# Substitutions in an antibody Fv against the BAZ1A bromodomain

Target, the bromodomain of human BAZ1A (UniProt Q9NRL2): GGVHELSAFEQLVVELVRHDDSWPFLKLVSKIQVPDYYDIIKKPIALNIIREKVNKCEYKLASEFIDDIELMFSNCFEYNPRNTSEAKAGTRLQAFFHIQAQKL

Starting Fv: VH: QVQLQESGPGLVKPSQTLSLTCTVSGGSIDSGYSWHWIRQHPGKGLEWIGSIYYSGRTDYNPSLKSLVTISADTSKNQFSLKLSSVTAADTAVYYCARGPYTSDHYYMDVWGQGTTVTVSS VL: DIQMTQSPSSVSASVGDRVTITCKASQSISSYVAWYQQKPGKAPEPLIYDASYLYSGVPSRFSGSGSGTDFTLTISSLQPEDFATYYCQQANSFPLTFGQGTKLEIK

Folding the sequences together gives this model.
């Protein structure tokens, strides 16, 4: 915790949002556009929500922040078959995230 | 930090079912991670047994086929291994482990301490 | 099943030496290799994922490289605490498989 750690969380989220493969993760999946999503995914989360949680100082530990980002990717892989554009984007962004998370 | 601890009997008789439990602390089993069982045979190294995911899906080593069941109890923050019809070949140190859930590749970033199981006839 | 063959099976080296351990996959696994260190009586500890990336807290003297079928773990300047057995693991496909291990002994 502390100001330095919160700045690191903010910086990491910004890097994820700027990445070319962030598009499936920017906002929660629309129930109207994807009606069955919320029948399968019980703990939805997206980058805009994680960023808001950082801004509200809701993460007490780096592990809590990391867990939310990992959940975001895991939901993508659980819902989307391996060969979809969403799953491929998730794989690349998760790899990028794992590199960036070493700075925490 | 997340910690994993194996528990269960250290001695099992041949043909019985081996039951082990991994207790997760410092984190939640229904976080978006993969949860693994790995064993280490005396002098032979490491063998992946299977995995359970936060969603409840499982994958098993084909060499163990229908002998293995991995399950989770989110209310106790535990996941468990059952291996039926054991023989002396199942004598090993059994580890539970965690890793990121991915679409196609799996690494273990946290390991339990391990528990020794001897199958004695 | 993808076989992971490590060499050497054991190596004896002095503090300060450069040590290289290799791992060969029976078919291409891209970069999907992890390395683990196991000290006697202890659980394996993660060192490297995705062939070349160090986990947090792993000393910078450890490095990994490779792609396809041939992978290496290098310790640039061996320290006394590096006495251990090292395992590679392919993470490309199920069943996940490990190399047979390389025992590093320090003179």
């Amino acid at each position: 915790g502390g100001v330095h750690e919160l700045s690191a969380f903010e910086q990491l989220v910004v890097e994820l949002v700027r990445h070319d493969d962030s598009w499936p993760f920017l906002k929660l999946v629309s129930k109207i556009q994807v009606p069955d999503y919320y029948d399968i995914i019980k703990k939805p989360i997206a980058l805009n929500i994680i960023r808001e949680k950082v801004n509200k100082c809701e993460y007490k530990l780096a592990s809590e922040f990391i867990d939310d980002i990992e959940l975001m990717f895991s939901n993508c892989f659980e819902y989307n078959p391996r060969n979809t554009s969403e799953a491929k984007a998730g794989t690349r962004l998760q790899a990028f995230f794992h590199i960036q998370a070493q700075k925490l | 930090q997340v910690q994993l601890q194996e528990s269960g009997p250290g001695l099992v008789k041949p043909s019985q079912t081996l039951s082990l439990t991994c207790t997760v602390s410092g984190g939640s089993i229904d976080s978006g991670y993969s949860w693994h069982w790995i064993r280490q045979h005396p002098g032979k190294g490491l063998e992946w047994i299977g995995s359970i995911y936060y969603s409840g899906r499982t994958d098993y080593n084909p060499s163990l086929k229908s002998l293995v069941t991995i399950s989770a109890d989110t209310s106790k923050n535990q996941f468990s291994l059952k291996l039926s019809s054991v023989t002396a070949a199942d004598t090993a140190v059994y580890y539970c482990a965690r890793g990121p859930y991915t679409s196609d590749h799996y690494y273990m970033d946290v390991w339990g301490q391990g528990t020794t199981v001897t199958v004695s006839s | 099943d993808i076989q992971m063959t490590q060499s050497p099976s054991s190596v004896s080296a002095s503090v300060g030496d450069r040590v290289t351990i290799t791992c060969k996959a029976s078919q291409s696994i891209s970069s999907y290799v992890a390395w683990y260190q196991q000290k006697p009586g202890k659980a394996p500890e993660p060192l490297i994922y995705d062939a070349s990336y160090l986990y947090s807290g792993v000393p910078s003297r450890f490095s990994g490289s490779g792609s396809g079928t041939d992978f290496t773990l290098t310790i640039s300047s061996l320290q006394p605490e590096d006495f251990a057995t090292y395992y590679c693991q392919q993470a490309n496909s199920f069943p996940l498989t490990f190399g047979q291990g390389t025992k590093l002994e320090i003179k």

Residues were numbered sequentially along each chain. All structures and binding effects were computed, not measured.

The site was mostly helical. Along its acidic stretch, heavy Y33 lay against target D67 and E70, heavy Y54 met target L71, S74 and N75, and heavy S55, R57 and Y101 converged on target E78. Heavy D30 formed a salt bridge with K43 in a target loop. Heavy CDR3 also reached target F77, R82, T91, Q94 and H98, while light Y49, Y53 and L54 covered target H98, I99 and Q102.

## Heavy CDR3 and the surface around target F77

Versus the starting design, a mutant with heavy R to K at position 98, heavy S to A at position 103 and light D to S at position 50 was predicted to bind better. Heavy A103 still rested on target F77 but lacked the serine's hydrogen bonds to target R82 and T91. Heavy K98 lost a marginal contact with target D67, and light position 50 made no lasting contact in either form. These changes did not explain the gain. All three substitutions were carried forward.

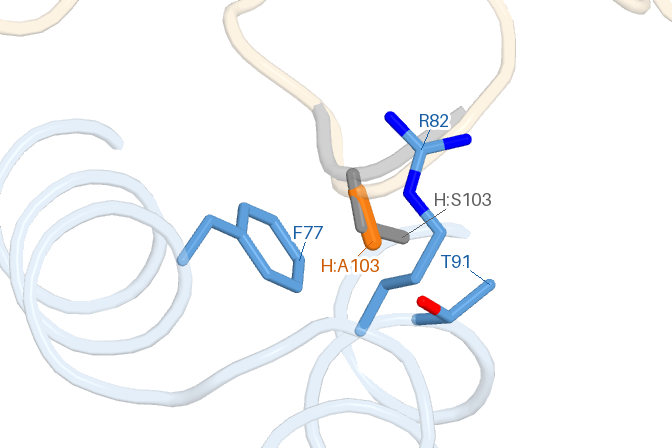
Heavy S to A at position 103, with the old side chain gray, the new one orange and target F77, R82 and T91 blue. Only one of the repeated predictions is pictured each time, with dashes for its possible hydrogen bonds; the discussion ignores those that don't recur across predictions.

For heavy K to R at position 98, heavy A to S at position 103 and light Y to W at position 32, the prediction was worse binding. The serine hydroxyl regained its hydrogen bond to target T91, but heavy D104 came away from target R82. Neither heavy R98 nor light W32 engaged the target steadily. The restored bond was evidently not enough to carry this combination.

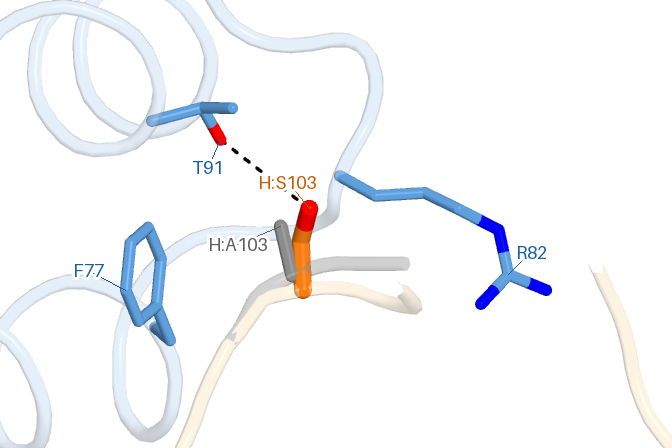
Heavy A to S at position 103, with target F77, R82 and T91.

Binding with heavy S to T at position 34, D to E at position 59 and A to S at position 103 was predicted to worsen greatly. Of the replaced residues, only heavy A103 had held a target contact, with F77. The mutant could not be placed reliably on the target, so no structural explanation was available.

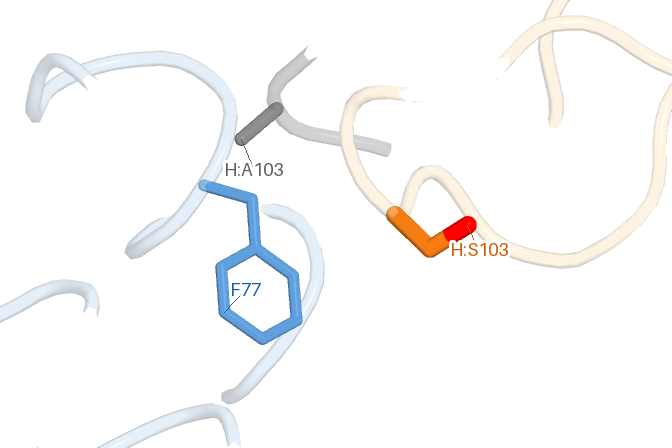
Heavy A to S at position 103, with target F77 and the old binder laid onto the new pose.

Versus the best design so far, heavy K to R at position 98, A to S at position 103 and H to Y at position 105 gave far weaker predicted binding. Heavy H105 had grazed target T91, and the larger tyrosine also brushed target Q94, A95 and H98 without settling on them. Heavy S103 hydrogen-bonded to target R82 and T91, heavy R98 just reached target D67, and heavy D104 again left target R82. The size of the loss was not evident from these contacts.

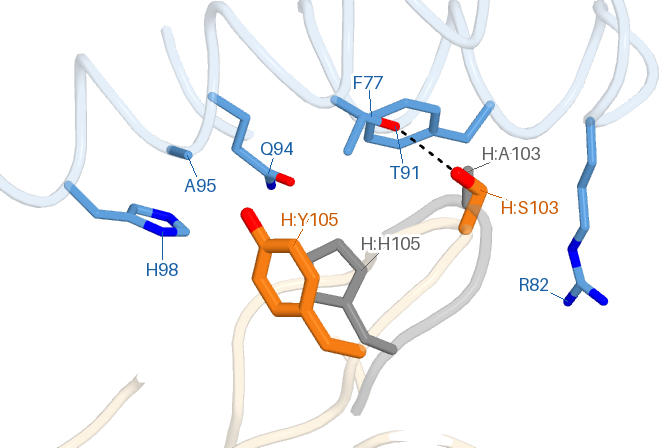
Heavy A to S at position 103 and H to Y at position 105, with target F77, R82, T91, Q94, A95 and H98.

For heavy K to R at position 98, T to Y at position 102 and A to S at position 103, the computed outcome was far worse. Heavy T102 had only skimmed target F77 and Q94, whereas the tyrosine packed against target Q94 and H98 and hydrogen-bonded to the latter. Heavy S103 stayed on target F77, and heavy R98 grazed target D67. A bulky ring may have strained the loop, but its effect could not be separated from the two reversions.

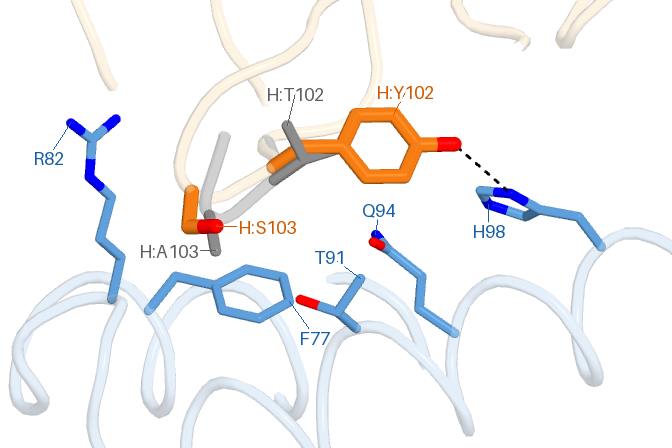
Heavy A to S at position 103 and T to Y at position 102, with target F77, R82, T91, Q94 and H98.

## Heavy CDR1 and CDR3, from target K43 to T91

Binding with heavy S to Y at position 31, A to G at position 103 and H to N at position 105 was predicted to improve. Heavy S31 had scarcely reached target D67, but the tyrosine lay against both target K43 and D67. Heavy G103 exchanged packing on target F77 for a backbone hydrogen bond to target R82, and heavy N105 had no stable contact. Nearby, heavy T102 settled on target Q94 and heavy Y107 hydrogen-bonded to target H98. Either loop could have contributed, and all three substitutions were kept.

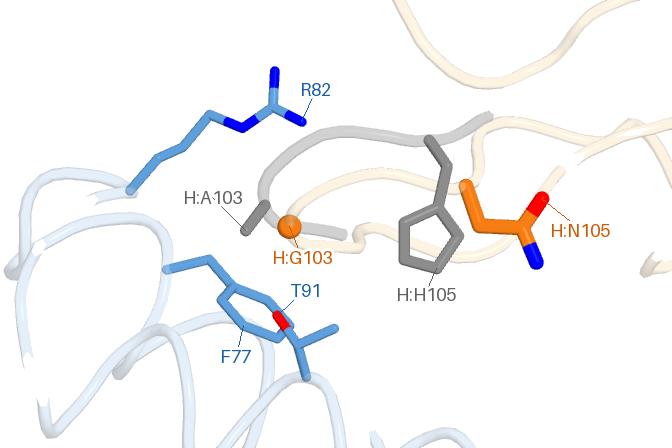
Heavy A to G at position 103 and H to N at position 105, with target F77, R82 and T91.

Versus the best design so far, the mutant with heavy Y to Q at position 31 was predicted to bind worse. Glutamine kept the contact with target D67 but not with target K43. Heavy Y54 and T102 also lost packing, while heavy Y33 and Y106 gained contacts. This single substitution suggested that a broad, rigid ring covered the patch better than a flexible amide side chain.

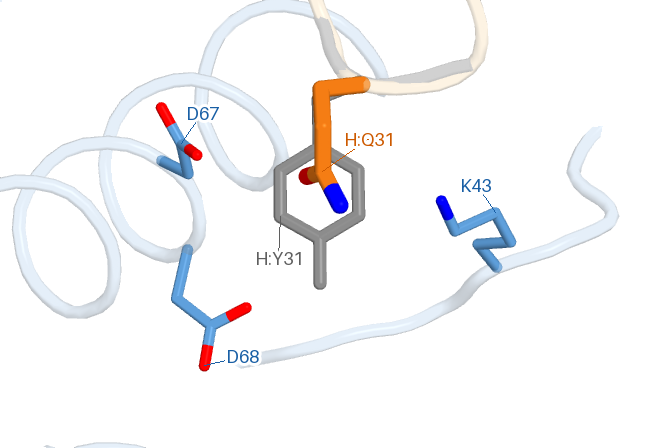
Heavy Y to Q at position 31, with target K43, D67 and D68.

For heavy G to H at position 27 and G to T at position 103, the prediction was no clear difference. Heavy H27 packed against target D67 and hydrogen-bonded to it. Heavy T103, which offers both a methyl and a hydroxyl group, lay on target F77 and R82 and bonded to target T91. Losses elsewhere may have offset these gains, including the salt bridge from heavy R57 to target E78 and the backbone bond from light L54 to target Q102. The mutant was not kept.

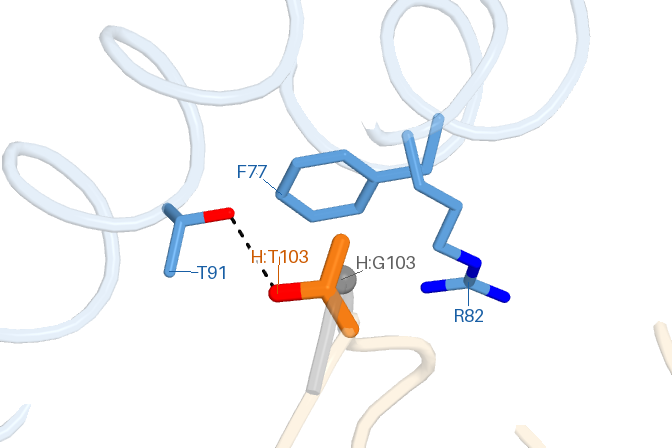
Heavy G to T at position 103, with target F77, R82 and T91.

Binding with heavy Y to S at position 31, K to R at position 98 and N to R at position 105 was predicted to worsen sharply. Heavy S31 gave up the packing on target K43 and D67, and heavy R98 found no steady partner. Heavy R105 bonded to target T91 but pressed its positive charge against target R82. Heavy Y54 also lost its bonds to the backbone of target S74 and N75. Both charge repulsion and the missing ring probably contributed.

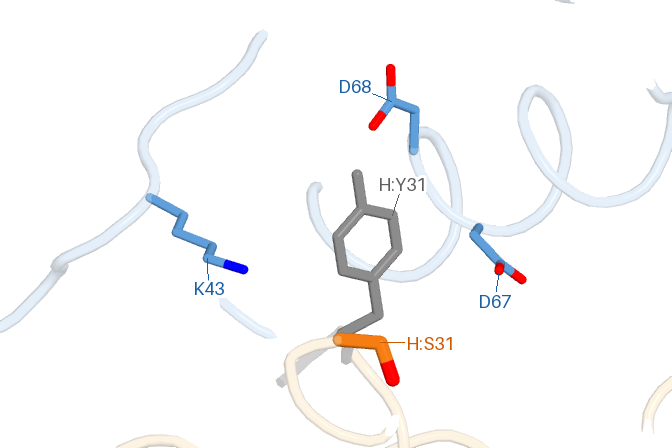
Heavy Y to S at position 31, with target K43, D67 and D68.

Versus the best design so far, heavy G to H at position 27, heavy G to T at position 103 and light Y to H at position 32 gave better predicted binding. Heavy H27 again engaged target D67, and heavy T103 added contacts with target F77 and T91 while retaining the backbone bond to target R82. Heavy Y107 gained packing on target H98, as did light Y53 on target Q102. Only light H32 distinguished this mutant from the earlier neutral pair. It had no persistent target contact, so its benefit was presumably indirect. All three substitutions were carried forward.

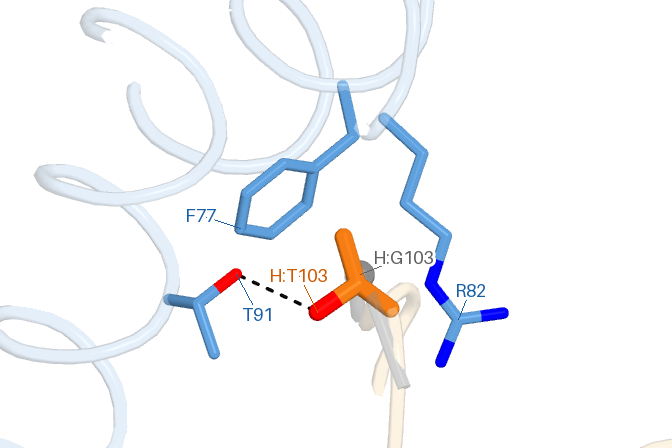
Heavy G to T at position 103, with target F77, R82 and T91.

## The heavy chain along the acidic helix

For heavy S to T at position 34 and D to E at position 59, the computed outcome was far worse. Neither position held a target contact before or after. Heavy D30 and Y31 gained contacts, but heavy Y33 left target E70, heavy P100 left target H98, and heavy Y101 lost its backbone bond to target Q94. These conservative substitutions appeared to have shifted how the loops sat on the target.

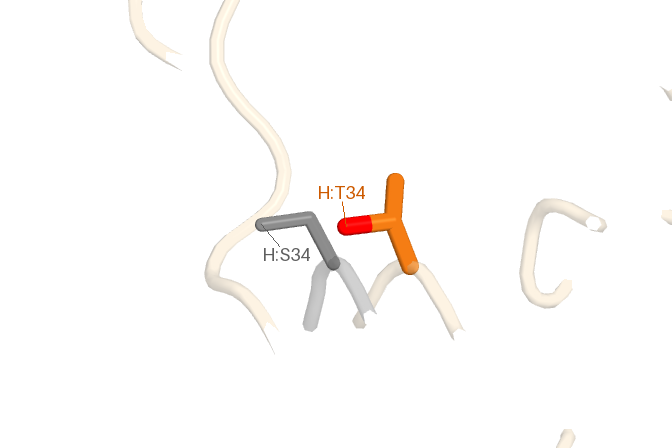
Heavy S to T at position 34, with no target residue close enough to be drawn.

Binding with heavy Y to Q at position 31 and Y to N at position 33 was predicted to worsen greatly. Heavy Y31 had covered target D67 and L71, while heavy Y33 had bonded to target D67 and rested on target E70. No trustworthy arrangement of the mutant complex emerged, plausibly because the smaller amides could not replace the surface of the two rings.

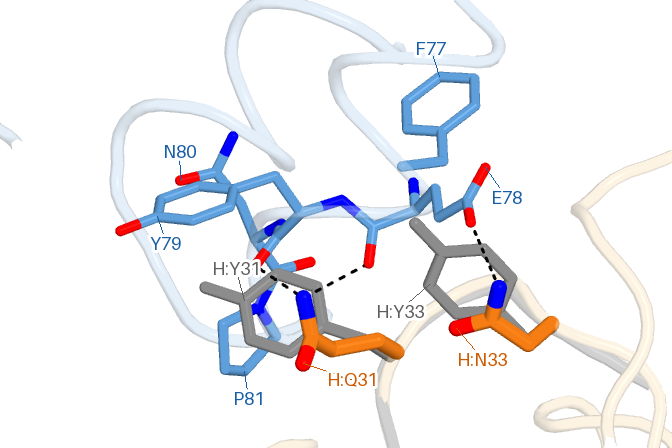
Heavy Y to Q at position 31 and Y to N at position 33, with target F77, E78, Y79, N80 and P81 and the old binder laid onto the new pose.

Versus the best design so far, the mutant with only heavy S to T at position 34 was predicted to bind better. Threonine, like serine, made no steady target contact. However, new hydrogen bonds joined heavy Y31 to target D68, the heavy Y33 backbone to target S74, and heavy Y101 to the backbone of target E78, while heavy Y54 lost its bond to target S74. The branched side chain may have helped to position its neighbours, and it was kept. This result implicated heavy E59 in the earlier loss with the pair.

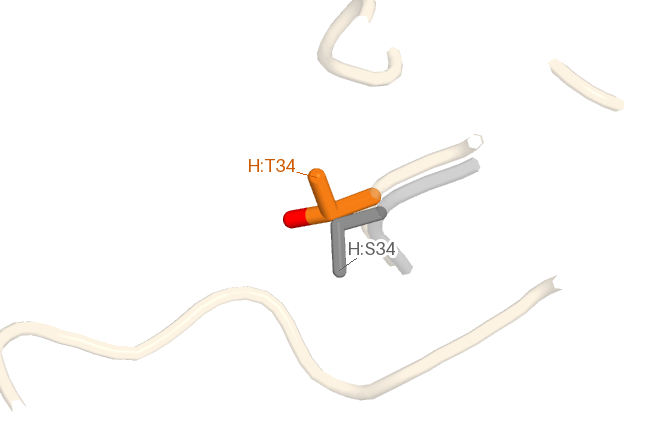
Heavy S to T at position 34, with no target residue within drawing range.

For heavy Y to R at position 54 and T to F at position 103, the prediction was worse binding. Heavy Y54 had spread over target L71, S74 and E78, whereas arginine retained only a hydrogen bond to target N75 and formed no salt bridge despite the acidic surroundings. Heavy F103 packed against target F77, R82 and A87 but had no hydroxyl for target T91. Loss of the tyrosine's packing was a likely cost, although neither substitution was tested alone.

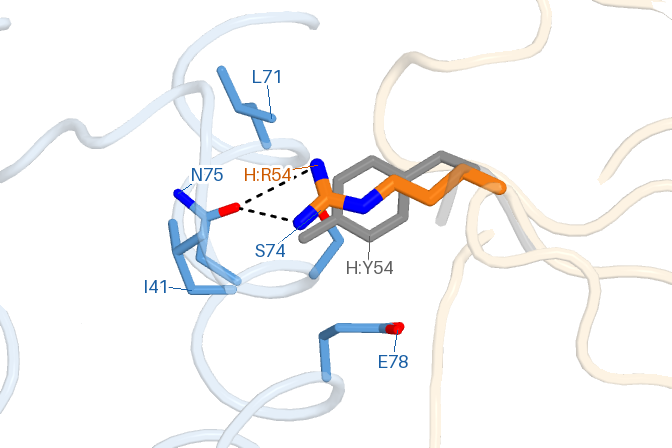
Heavy Y to R at position 54, with target I41, L71, S74, N75 and E78.

Binding with heavy H to R at position 27 was predicted to hold about level. Arginine replaced the histidine's hydrogen bond to target D67 with a salt bridge and also bonded to target S63. In the same loop, heavy Y31 lost its contacts with target K43 and D68, and heavy Y33 its backbone bond to target S74, which may have cancelled the gain. Histidine was retained.

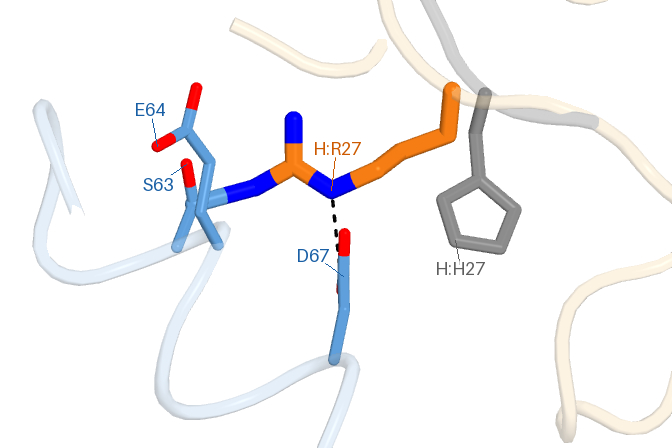
Heavy H to R at position 27, with target S63, E64 and D67.

Versus the best design so far, the mutant with heavy D to E at position 59 and K to R at position 98 was predicted to bind about equally well. Heavy position 59 still had no stable contact, but heavy R98 formed a salt bridge with target D67 that lysine had not made. The same sequence with heavy K98 had fared far worse, so the bridge may have compensated for heavy E59. It had been absent from the earlier designs bearing heavy R98. Neither substitution was kept.

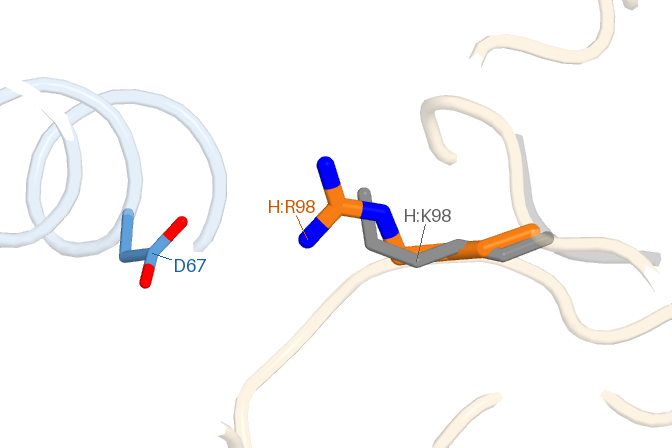
Heavy K to R at position 98, with target D67.

## The whole interface

The best design overall carried heavy H27, Y31, T34, K98, T103 and N105 with light H32 and S50. It was predicted to bind far better than the starting Fv, and its interface was modelled with confidence.

Final Fv: VH: QVQLQESGPGLVKPSQTLSLTCTVSGHSIDYGYTWHWIRQHPGKGLEWIGSIYYSGRTDYNPSLKSLVTISADTSKNQFSLKLSSVTAADTAVYYCAKGPYTTDNYYMDVWGQGTTVTVSS VL: DIQMTQSPSSVSASVGDRVTITCKASQSISSHVAWYQQKPGKAPEPLIYSASYLYSGVPSRFSGSGSGTDFTLTISSLQPEDFATYYCQQANSFPLTFGQGTKLEIK

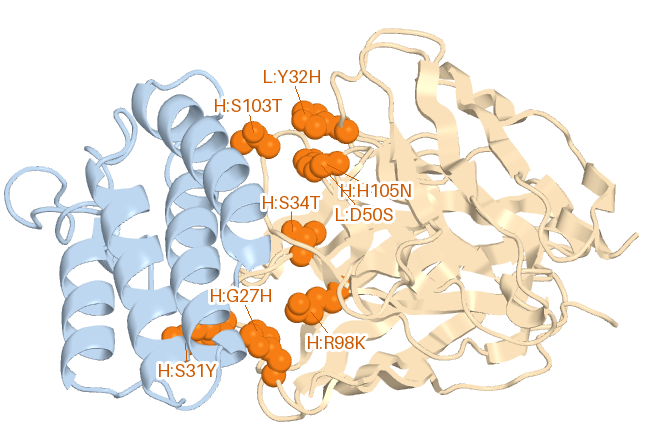
The final complex, with the target pale blue, the binder pale orange and the side chains that differ from the start as orange spheres.

The predictions favored tyrosines along the acidic helix, at heavy positions 31, 33, 54 and 101, where they could both pack and hydrogen-bond. Polar partners flanked them: histidine or arginine at heavy position 27 for target D67, heavy D30 for target K43, and heavy S55 and R57 for target E78. Heavy P100 and Y107 with light Y49, Y53 and L54 covered target H98, I99 and Q102, although these positions were never varied. Alanine, glycine and threonine at heavy position 103 each appeared in an improved mutant, suggesting that a compact residue suited the surface near target F77. Behind the contact surface, the predictions favored heavy T34 and light H32.

They disfavored replacing the heavy CDR1 tyrosines with smaller polar residues, and heavy E59 alongside K98. Serine or phenylalanine at heavy position 103, tyrosine at heavy 102 or 105, and arginine at heavy 54 or 105 also accompanied weaker predicted binding, though only in combination with other substitutions. Added contacts often brought no predicted gain when existing ones were lost elsewhere.